Engineer: The target is gluconokinase from Parascaris univalens: ISCLCFNFAAAEMTVKCIFVMGVSGCGKTTIGKCLADKFVAHFEDADDYHSEANRAKMSRGIALNDEDRYPWLQEVANLGKYSNGRIVIACSALKKNYRQILSAPLDDNYIFVYLNVERTRQVMNNSEFMSRIKRKAS

The starting antibody Fv, numbered sequentially along each chain, is: VH: EVQLVESGGGLVQPGGSLRLSCAASGFTISDYSMSWVRQAPGKGLEWVATINDSGDELYYLDSVKGRFTISRDSSKNTLYLQMNSLRAEDTAVYYCAPQEPFTFDYWGQGTLVTVSS VL: DIQMTQSPSSLSASVGDRVTITCKASQNIKMFLAWYQQKPGKAPKTLIYLARKLHTGVPSRFSGSGSGTDFTLTISSLQPEDFATYFCLQLYSKLLTFGQGTKVEIK

Co-folded model of the target and the binder:
């Protein structure tokens, strides 16, 4: 159980903010903490920044809508914007417009690491992480 | 183990100069923003200056701007504070600390600067 | 510059008391506030960061709350080792500012 499957180019080593994206249960937190250790970066889980109302919905299994998510996404974007130093943020916001909100205050100083879970059982059962890395061209 | 050792403090007359050093071990100072924070005897904490991780952004407390210069030598893993035109109100213990994204976790023991005639 | 005003400047309390310290920012600093504990002759120690997140190794009797301009540090049941001076720090701006401190003394 290791993050040694992730190798990044030298340019990626200089970005301020790394977003680790994927659906709930895909290993975002585990991978995010591993990347934070590798990059000597601070780790945050975006779920910690939900409103009380959003937390109540999630605890009852009720799906969040866009109106619930937008204030939350702005708070998460603020983590990237105002961090003094490198930060890794685990986040489940998969829609393109959500990613645009997260990255807007960061200019080109970010990357998205997208964890693809379509092969989840094969990847997780093999004790080996293979992730599809999606990068925004900068 | 992270360690920060400040040195270079002492007694100096108003208008004089001192250079403080902070020798760091257990981490590479160019991976972090590095800050000086001071505390006058019996008083609160006051941030003084920061140099960012790439070294191209320098920030200063307004009252020290133009008199103090923060710098570093990455080959010696050492942070510096050059203090010129010292005033009595600069009397304090000076701490160095790497600035984490949202806090200061590690601090040195401090070095005392006394500005007195 | 962002001003940080702590209240009270000092307080006296007994072991077991609930202690509340407040910090008010002169402008919206969102959640970018940390709380520190300092004992005489020692460097400050982080208690809380991002207004409410407990730093590693800090006892759960410490908690932080607030956002925007009004922030609170709470010690739910004061222990003998908690007699110290407490500071808030805003890290919203690149120009950092501490509150003036709150001294917690034994009654």
């Amino acid at each position: 159980i290791s993050c040694l499957c992730f190798n990044f180019a030298a340019a990626e080593m200089t970005v301020k903010c790394i977003f680790v994206m994927g659906v709930s249960g895909c290993g975002k937190t585990t991978i995010g903490k591993c990347l934070a250790d590798k990059f000597v970066a601070h780790f945050e889980d975006a779920d910690d920044y939900h409103s009380e109302a959003n937390r109540a919905k999630m605890s009852r299994g009720i799906a969040l809508n866009d109106e619930d998510r937008y204030p939350w996404l702005q708070e998460v974007a603020n983590l990237g914007k105002y961090s003094n130093g490198r930060i890794v943020i685990a986040c489940s916001a998969l829609k393109k417009n959500y990613r645009q909100i997260l990255s807007a205050p960061l200019d080109d100083n970010y990357i998205f690491v997208y964890l693809n879970v379509e092969r989840t059982r094969q990847v997780m059962n093999n004790s080996e992480f293979m992730s599809r890395i999606k990068r925004k061209a900068s | 183990e992270v360690q920060l050792v400040e040195s270079g403090g002492g007694l100096v007359q108003p208008g004089g100069s001192l250079r403080l050093s902070c020798a760091a071990s257990g981490f590479t100072i160019s991976d972090y923003s590095m800050s000086w924070v001071r505390q006058a005897p019996g008083k609160g904490l006051e941030w003084v200056a920061t140099i960012n991780d790439s070294g191209d952004e320098l920030y200063y407390l307004d009252s020290v701007k133009g008199r103090f210069t923060i710098s570093r030598d990455s080959s010696k893993n050492t942070l510096y504070l050059q203090m010129n035109s010292l005033r009595a109100e600069d009397t304090a213990v000076y701490y160095c600390a790497p600035q984490e994204p949202f806090t200061f976790d590690y601090w040195g023991q401090g070095t005392l600067v006394t500005v007195s005639s | 510059d962002i001003q940080m005003t702590q209240s009270p400047s000092s307080l006296s309390a007994s072991v077991g008391d609930r202690v509340t310290i407040t910090c008010k920012a002169s402008q919206n600093i969102k959640m970018f506030l940390a709380w520190y504990q300092q004992k005489p002759g020692k460097a400050p120690k982080t208690l809380i960061y991002l207004a409410r997140k407990l730093h590693t190794g800090v006892p759960s009797r410490f908690s932080g709350s607030g956002s925007g301009t009004d922030f609170t540090l709470t010690i739910s049941s004061l222990q003998p080792e908690d007699f110290a001076t407490y500071f808030c720090l805003q890290l919203y701006s690149k120009l950092l500012t501490f509150g003036q401190g709150t001294k917690v003394e034994i009654k």

Analyst: All structures and binding outcomes here are computed, not measured.

Engineer: What does H:F102L do? With H: and L: marking the antibody's chains and target residues unprefixed, H:Phe102 in CDR-H3 packs against His42, Leu79, Ser83 and Ile87.

Analyst: The mutant comes out far behind the reference, our best design so far, and has no reliable predicted pose. Leucine is hydrophobic too, but probably cannot fill the space as the flat ring does.

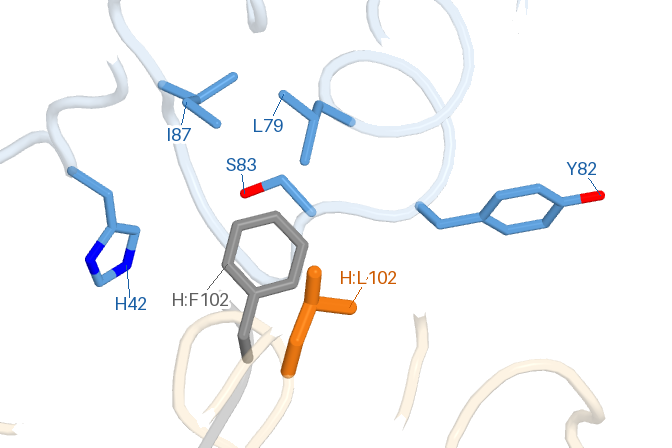
H:F102L beside His42, Leu79, Tyr82, Ser83 and Ile87, with the old side chain gray, the new one orange and target residues blue. Each close-up shows one of several predicted models, with close polar atoms joined by dashes; the text follows the consensus of the predictions, so the two can differ.

Engineer: And H:S54I? This CDR-H2 serine makes no consistent target contact.

Analyst: It comes out about level in the prediction and is not kept. Isoleucine finds no steady partner either.

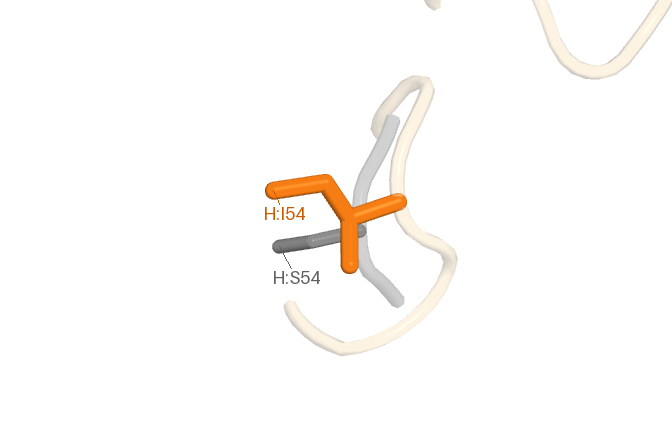
H:S54I, with no target residue near enough to draw.

Engineer: What about H:F102S, replacing the ring against His42, Leu79, Ser83 and Ile87?

Analyst: The prediction puts it far behind, without a dependable pose. A small polar side chain would leave this patch uncovered. Together with leucine, it suggests a need for aromatic bulk.

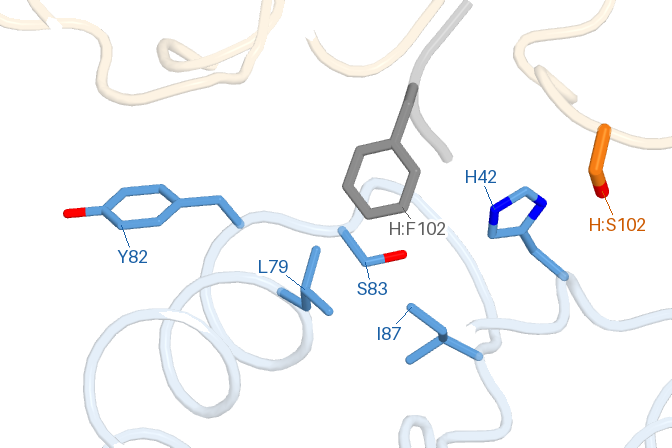
H:F102S laid onto the reference pose, with His42, Leu79, Tyr82, Ser83 and Ile87.

Engineer: H:Tyr32 in CDR-H1 rests on Val40. How does H:Y32E fare?

Analyst: It falls far behind, and the predicted pose becomes uncertain. The substitution both removes a ring and adds negative charge, and this mutant alone cannot separate the two.

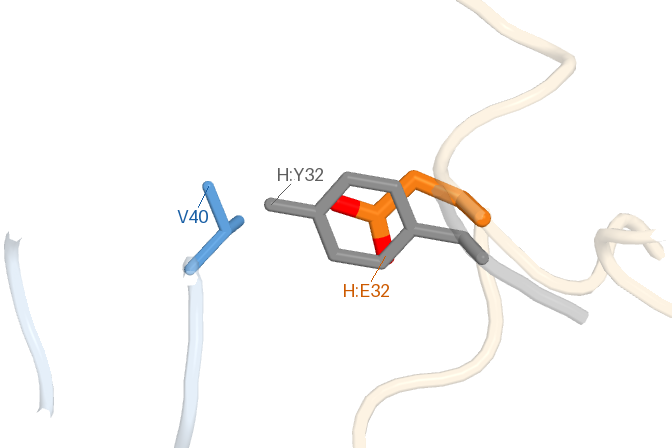
H:Y32E beside Val40.

Engineer: L:Lys53 in CDR-L2 forms salt bridges with Glu44 and Asp48. What happens with L:K53R?

Analyst: That comes out behind in the prediction. Arginine keeps both bridges and adds a hydrogen bond to the target's Tyr49, so the contacts do not explain the loss. Its bulkier tip may fit less comfortably.

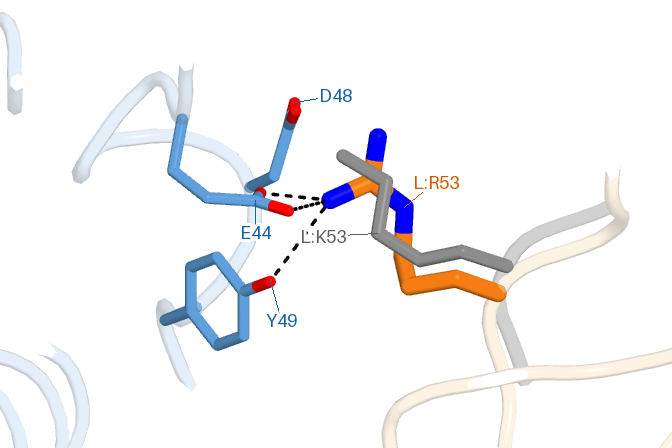
L:K53R with Glu44, Asp48 and Tyr49.

Engineer: Take L:F32Y, where the CDR-L1 phenylalanine lies against Asn78 and Tyr82.

Analyst: This mutant trails far behind, with no trustworthy pose predicted. Only a hydroxyl is added, so the ring's tip may have no room or no polar partner against this helix.

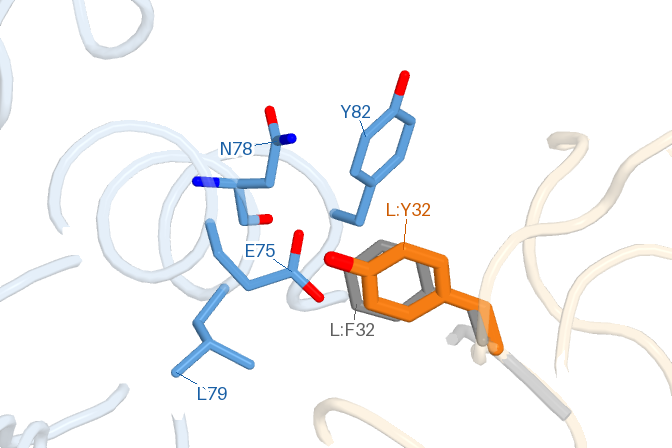
L:F32Y with Glu75, Asn78, Leu79 and Tyr82.

Engineer: L:Tyr92 in CDR-L3 both packs on Tyr82 and hydrogen-bonds to it. What about L:Y92F?

Analyst: The prediction places it behind. Phenylalanine keeps the packing but loses the hydrogen bond, plausibly with nothing gained in exchange.

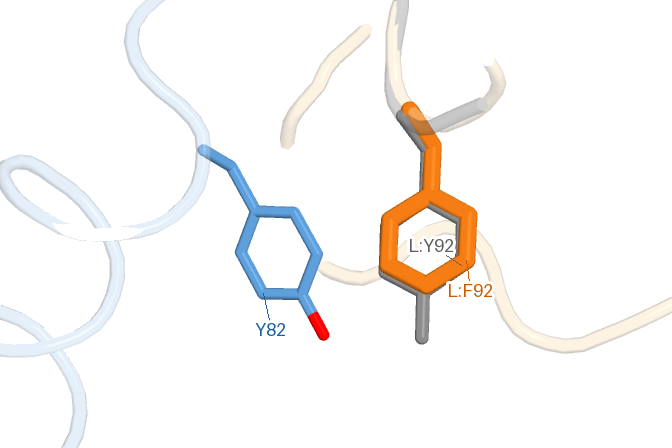
L:Y92F beside Tyr82.

Engineer: And L:S93T next door, where serine has no steady hold on the target?

Analyst: The predicted result is essentially unchanged, so the reference stays. Threonine makes no lasting contact either.

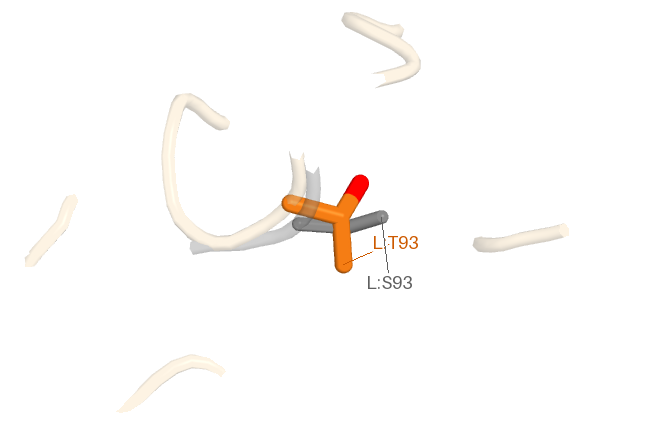
L:S93T, with no target residue close enough to show.

Engineer: How does H:Y32K do, replacing the tyrosine that rests on Val40?

Analyst: It comes out ahead in the prediction and becomes the reference. Lysine has no steady target contact, but H:Gln99 gains a hydrogen bond to Asn84. The ring thus appears dispensable. The contrast with glutamate suggests that charge matters, although no salt bridge accounts for it.

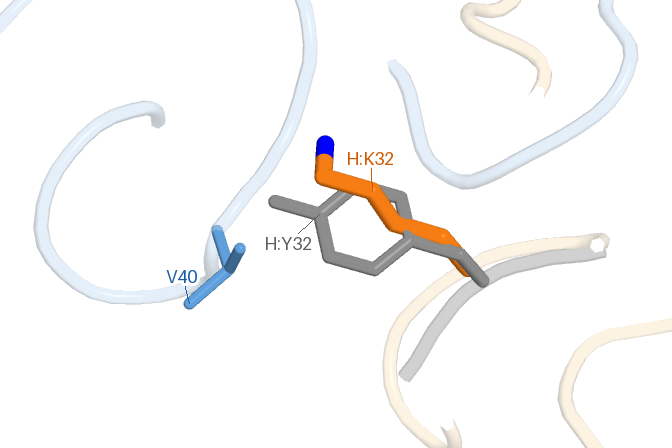
H:Y32K beside Val40.

Engineer: H:Pro101 in CDR-H3 touches His42, Ser83 and Asn84, and shares a backbone-to-backbone hydrogen bond with Asn84. What does H:P101L do?

Analyst: It lands far behind, and the prediction settles on no convincing pose. Proline probably holds the loop in shape for that bond, whereas leucine is more flexible and protrudes further.

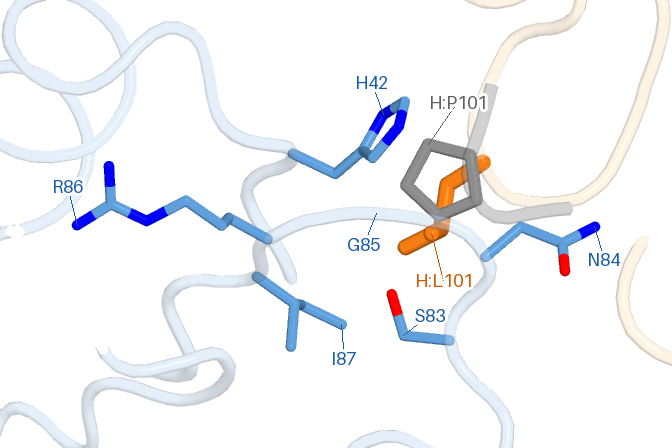
H:P101L with His42, Ser83, Asn84, Gly85, Arg86 and Ile87.

Engineer: What about L:K30H? That CDR-L1 lysine lies along Asn78 and Tyr82.

Analyst: In the prediction it comes out behind. Histidine hydrogen-bonds to Asn78, but the packing goes, as does the bond between H:Gln99 and Asn84. Lysine's long aliphatic stem may cover this surface better.

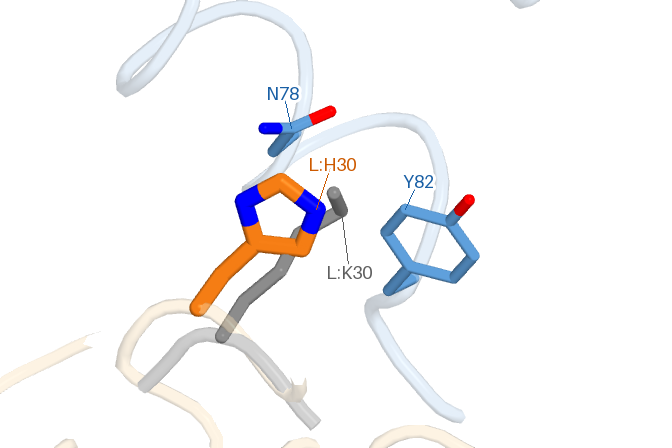
L:K30H with Asn78 and Tyr82.

Engineer: And L:Y92I, replacing the tyrosine that packs on and hydrogen-bonds to Tyr82?

Analyst: This one moves ahead in the prediction and joins H:Y32K in the reference. Isoleucine packs on Tyr82 without the hydrogen bond, so that bond looks optional. Its compact, branched shape may fit better than phenylalanine's ring, though that mutant lacked H:Y32K and the contacts do not distinguish them.

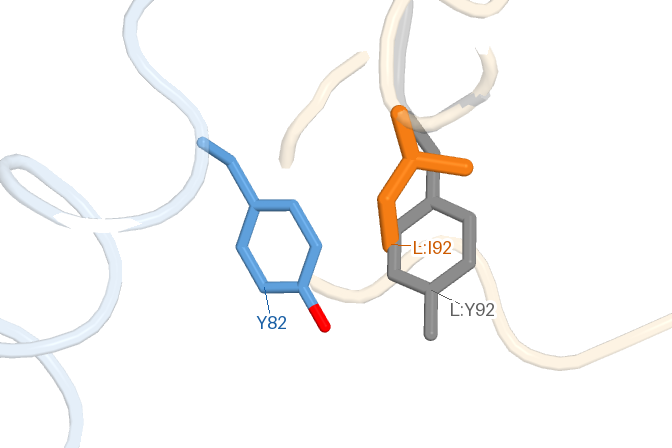
L:Y92I beside Tyr82.

Engineer: L:Leu50 in CDR-L2 now packs on Leu79. How does L:L50P fare?

Analyst: The mutant comes out behind in the prediction. Proline touches the target's Tyr49 instead. H:Asp31 gains contact with Val40 and L:Phe32 with Leu79, while L:Arg52 forms a salt bridge with Glu75. However, H:Pro101 loses its packing on Asn84, and both H:Phe102 and L:Tyr49 lose His42. The binder seems to shift, trading central contacts for less useful ones.

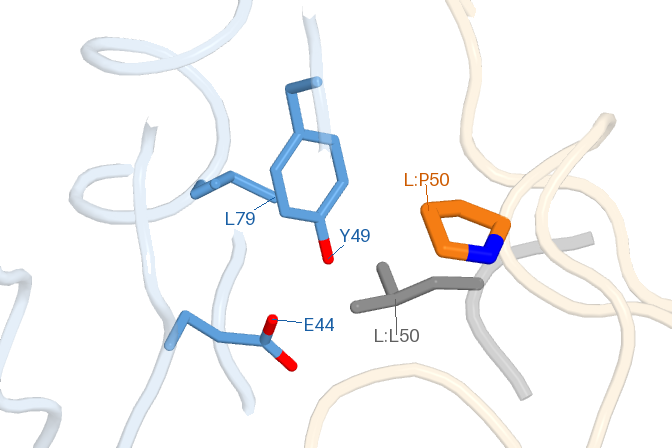
L:L50P with Glu44, Tyr49 and Leu79.

Engineer: In the reference, L:Arg52 of CDR-L2 hydrogen-bonds to the Asp48 backbone. What happens with L:R52Y?

Analyst: The prediction has it behind. Tyrosine keeps that bond, but L:Met31 loses contact with Glu75. Arginine's positive charge may matter near this acidic surface.

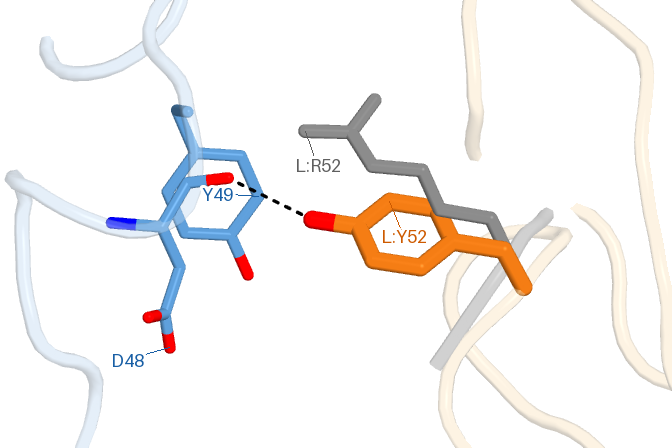
L:R52Y with Asp48 and Tyr49.

Engineer: And L:R52S, replacing the same arginine at the Asp48 backbone?

Analyst: It also comes out behind in the prediction. Serine makes no steady contact, and L:Met31 again loses Glu75. Both substitutions remove the charge, which supports the idea that a hydrogen bond alone is insufficient.

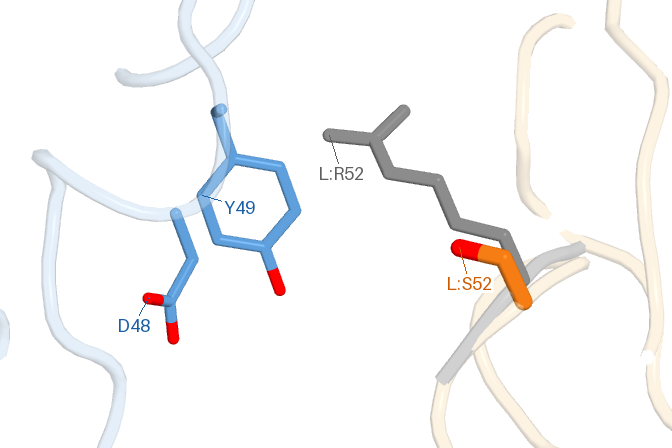
L:R52S with Asp48 and Tyr49.

Engineer: Which design is best overall?

Analyst: The one carrying H:Y32K and L:Y92I. It comes out far ahead of the start in the prediction, with moderate confidence in its interface: VH: EVQLVESGGGLVQPGGSLRLSCAASGFTISDKSMSWVRQAPGKGLEWVATINDSGDELYYLDSVKGRFTISRDSSKNTLYLQMNSLRAEDTAVYYCAPQEPFTFDYWGQGTLVTVSS VL: DIQMTQSPSSLSASVGDRVTITCKASQNIKMFLAWYQQKPGKAPKTLIYLARKLHTGVPSRFSGSGSGTDFTLTISSLQPEDFATYFCLQLISKLLTFGQGTKVEIK

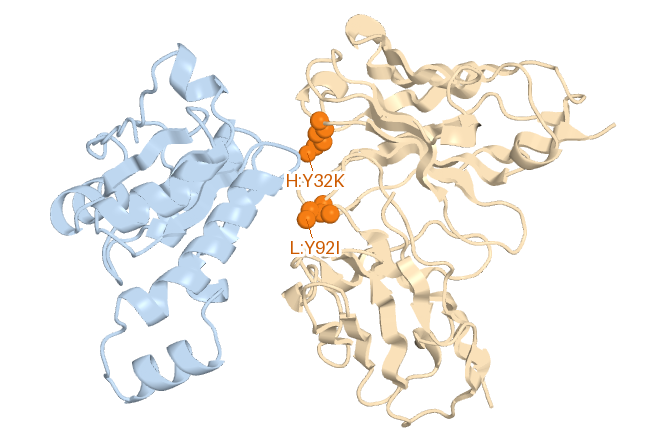
The final complex, with the target pale blue, the binder pale orange and the side chains that differ from the start as orange spheres.

Engineer: What does this target want from a binder?

Analyst: The predictions favor an aromatic ring at H:102 against His42, Leu79, Ser83 and Ile87, beside a proline at H:101 whose backbone pairs with Asn84. Along the helix bearing Asn78, Leu79 and Tyr82, they favor nonpolar packing from L:Phe32, L:Leu50, L:Ile92 and the stem of L:Lys30. Near Glu44 and Asp48 they prefer positive residues, specifically L:Lys53 and L:Arg52. Lysine is also preferred at H:32, despite making no steady contact.

They disfavor shrinking H:Phe102, replacing H:Pro101 with leucine, adding a hydroxyl to L:Phe32, and placing glutamate at H:32 or proline at L:50. The substitutions at H:54 and L:93 make little predicted difference, and a new hydrogen bond is no guarantee of better predicted binding.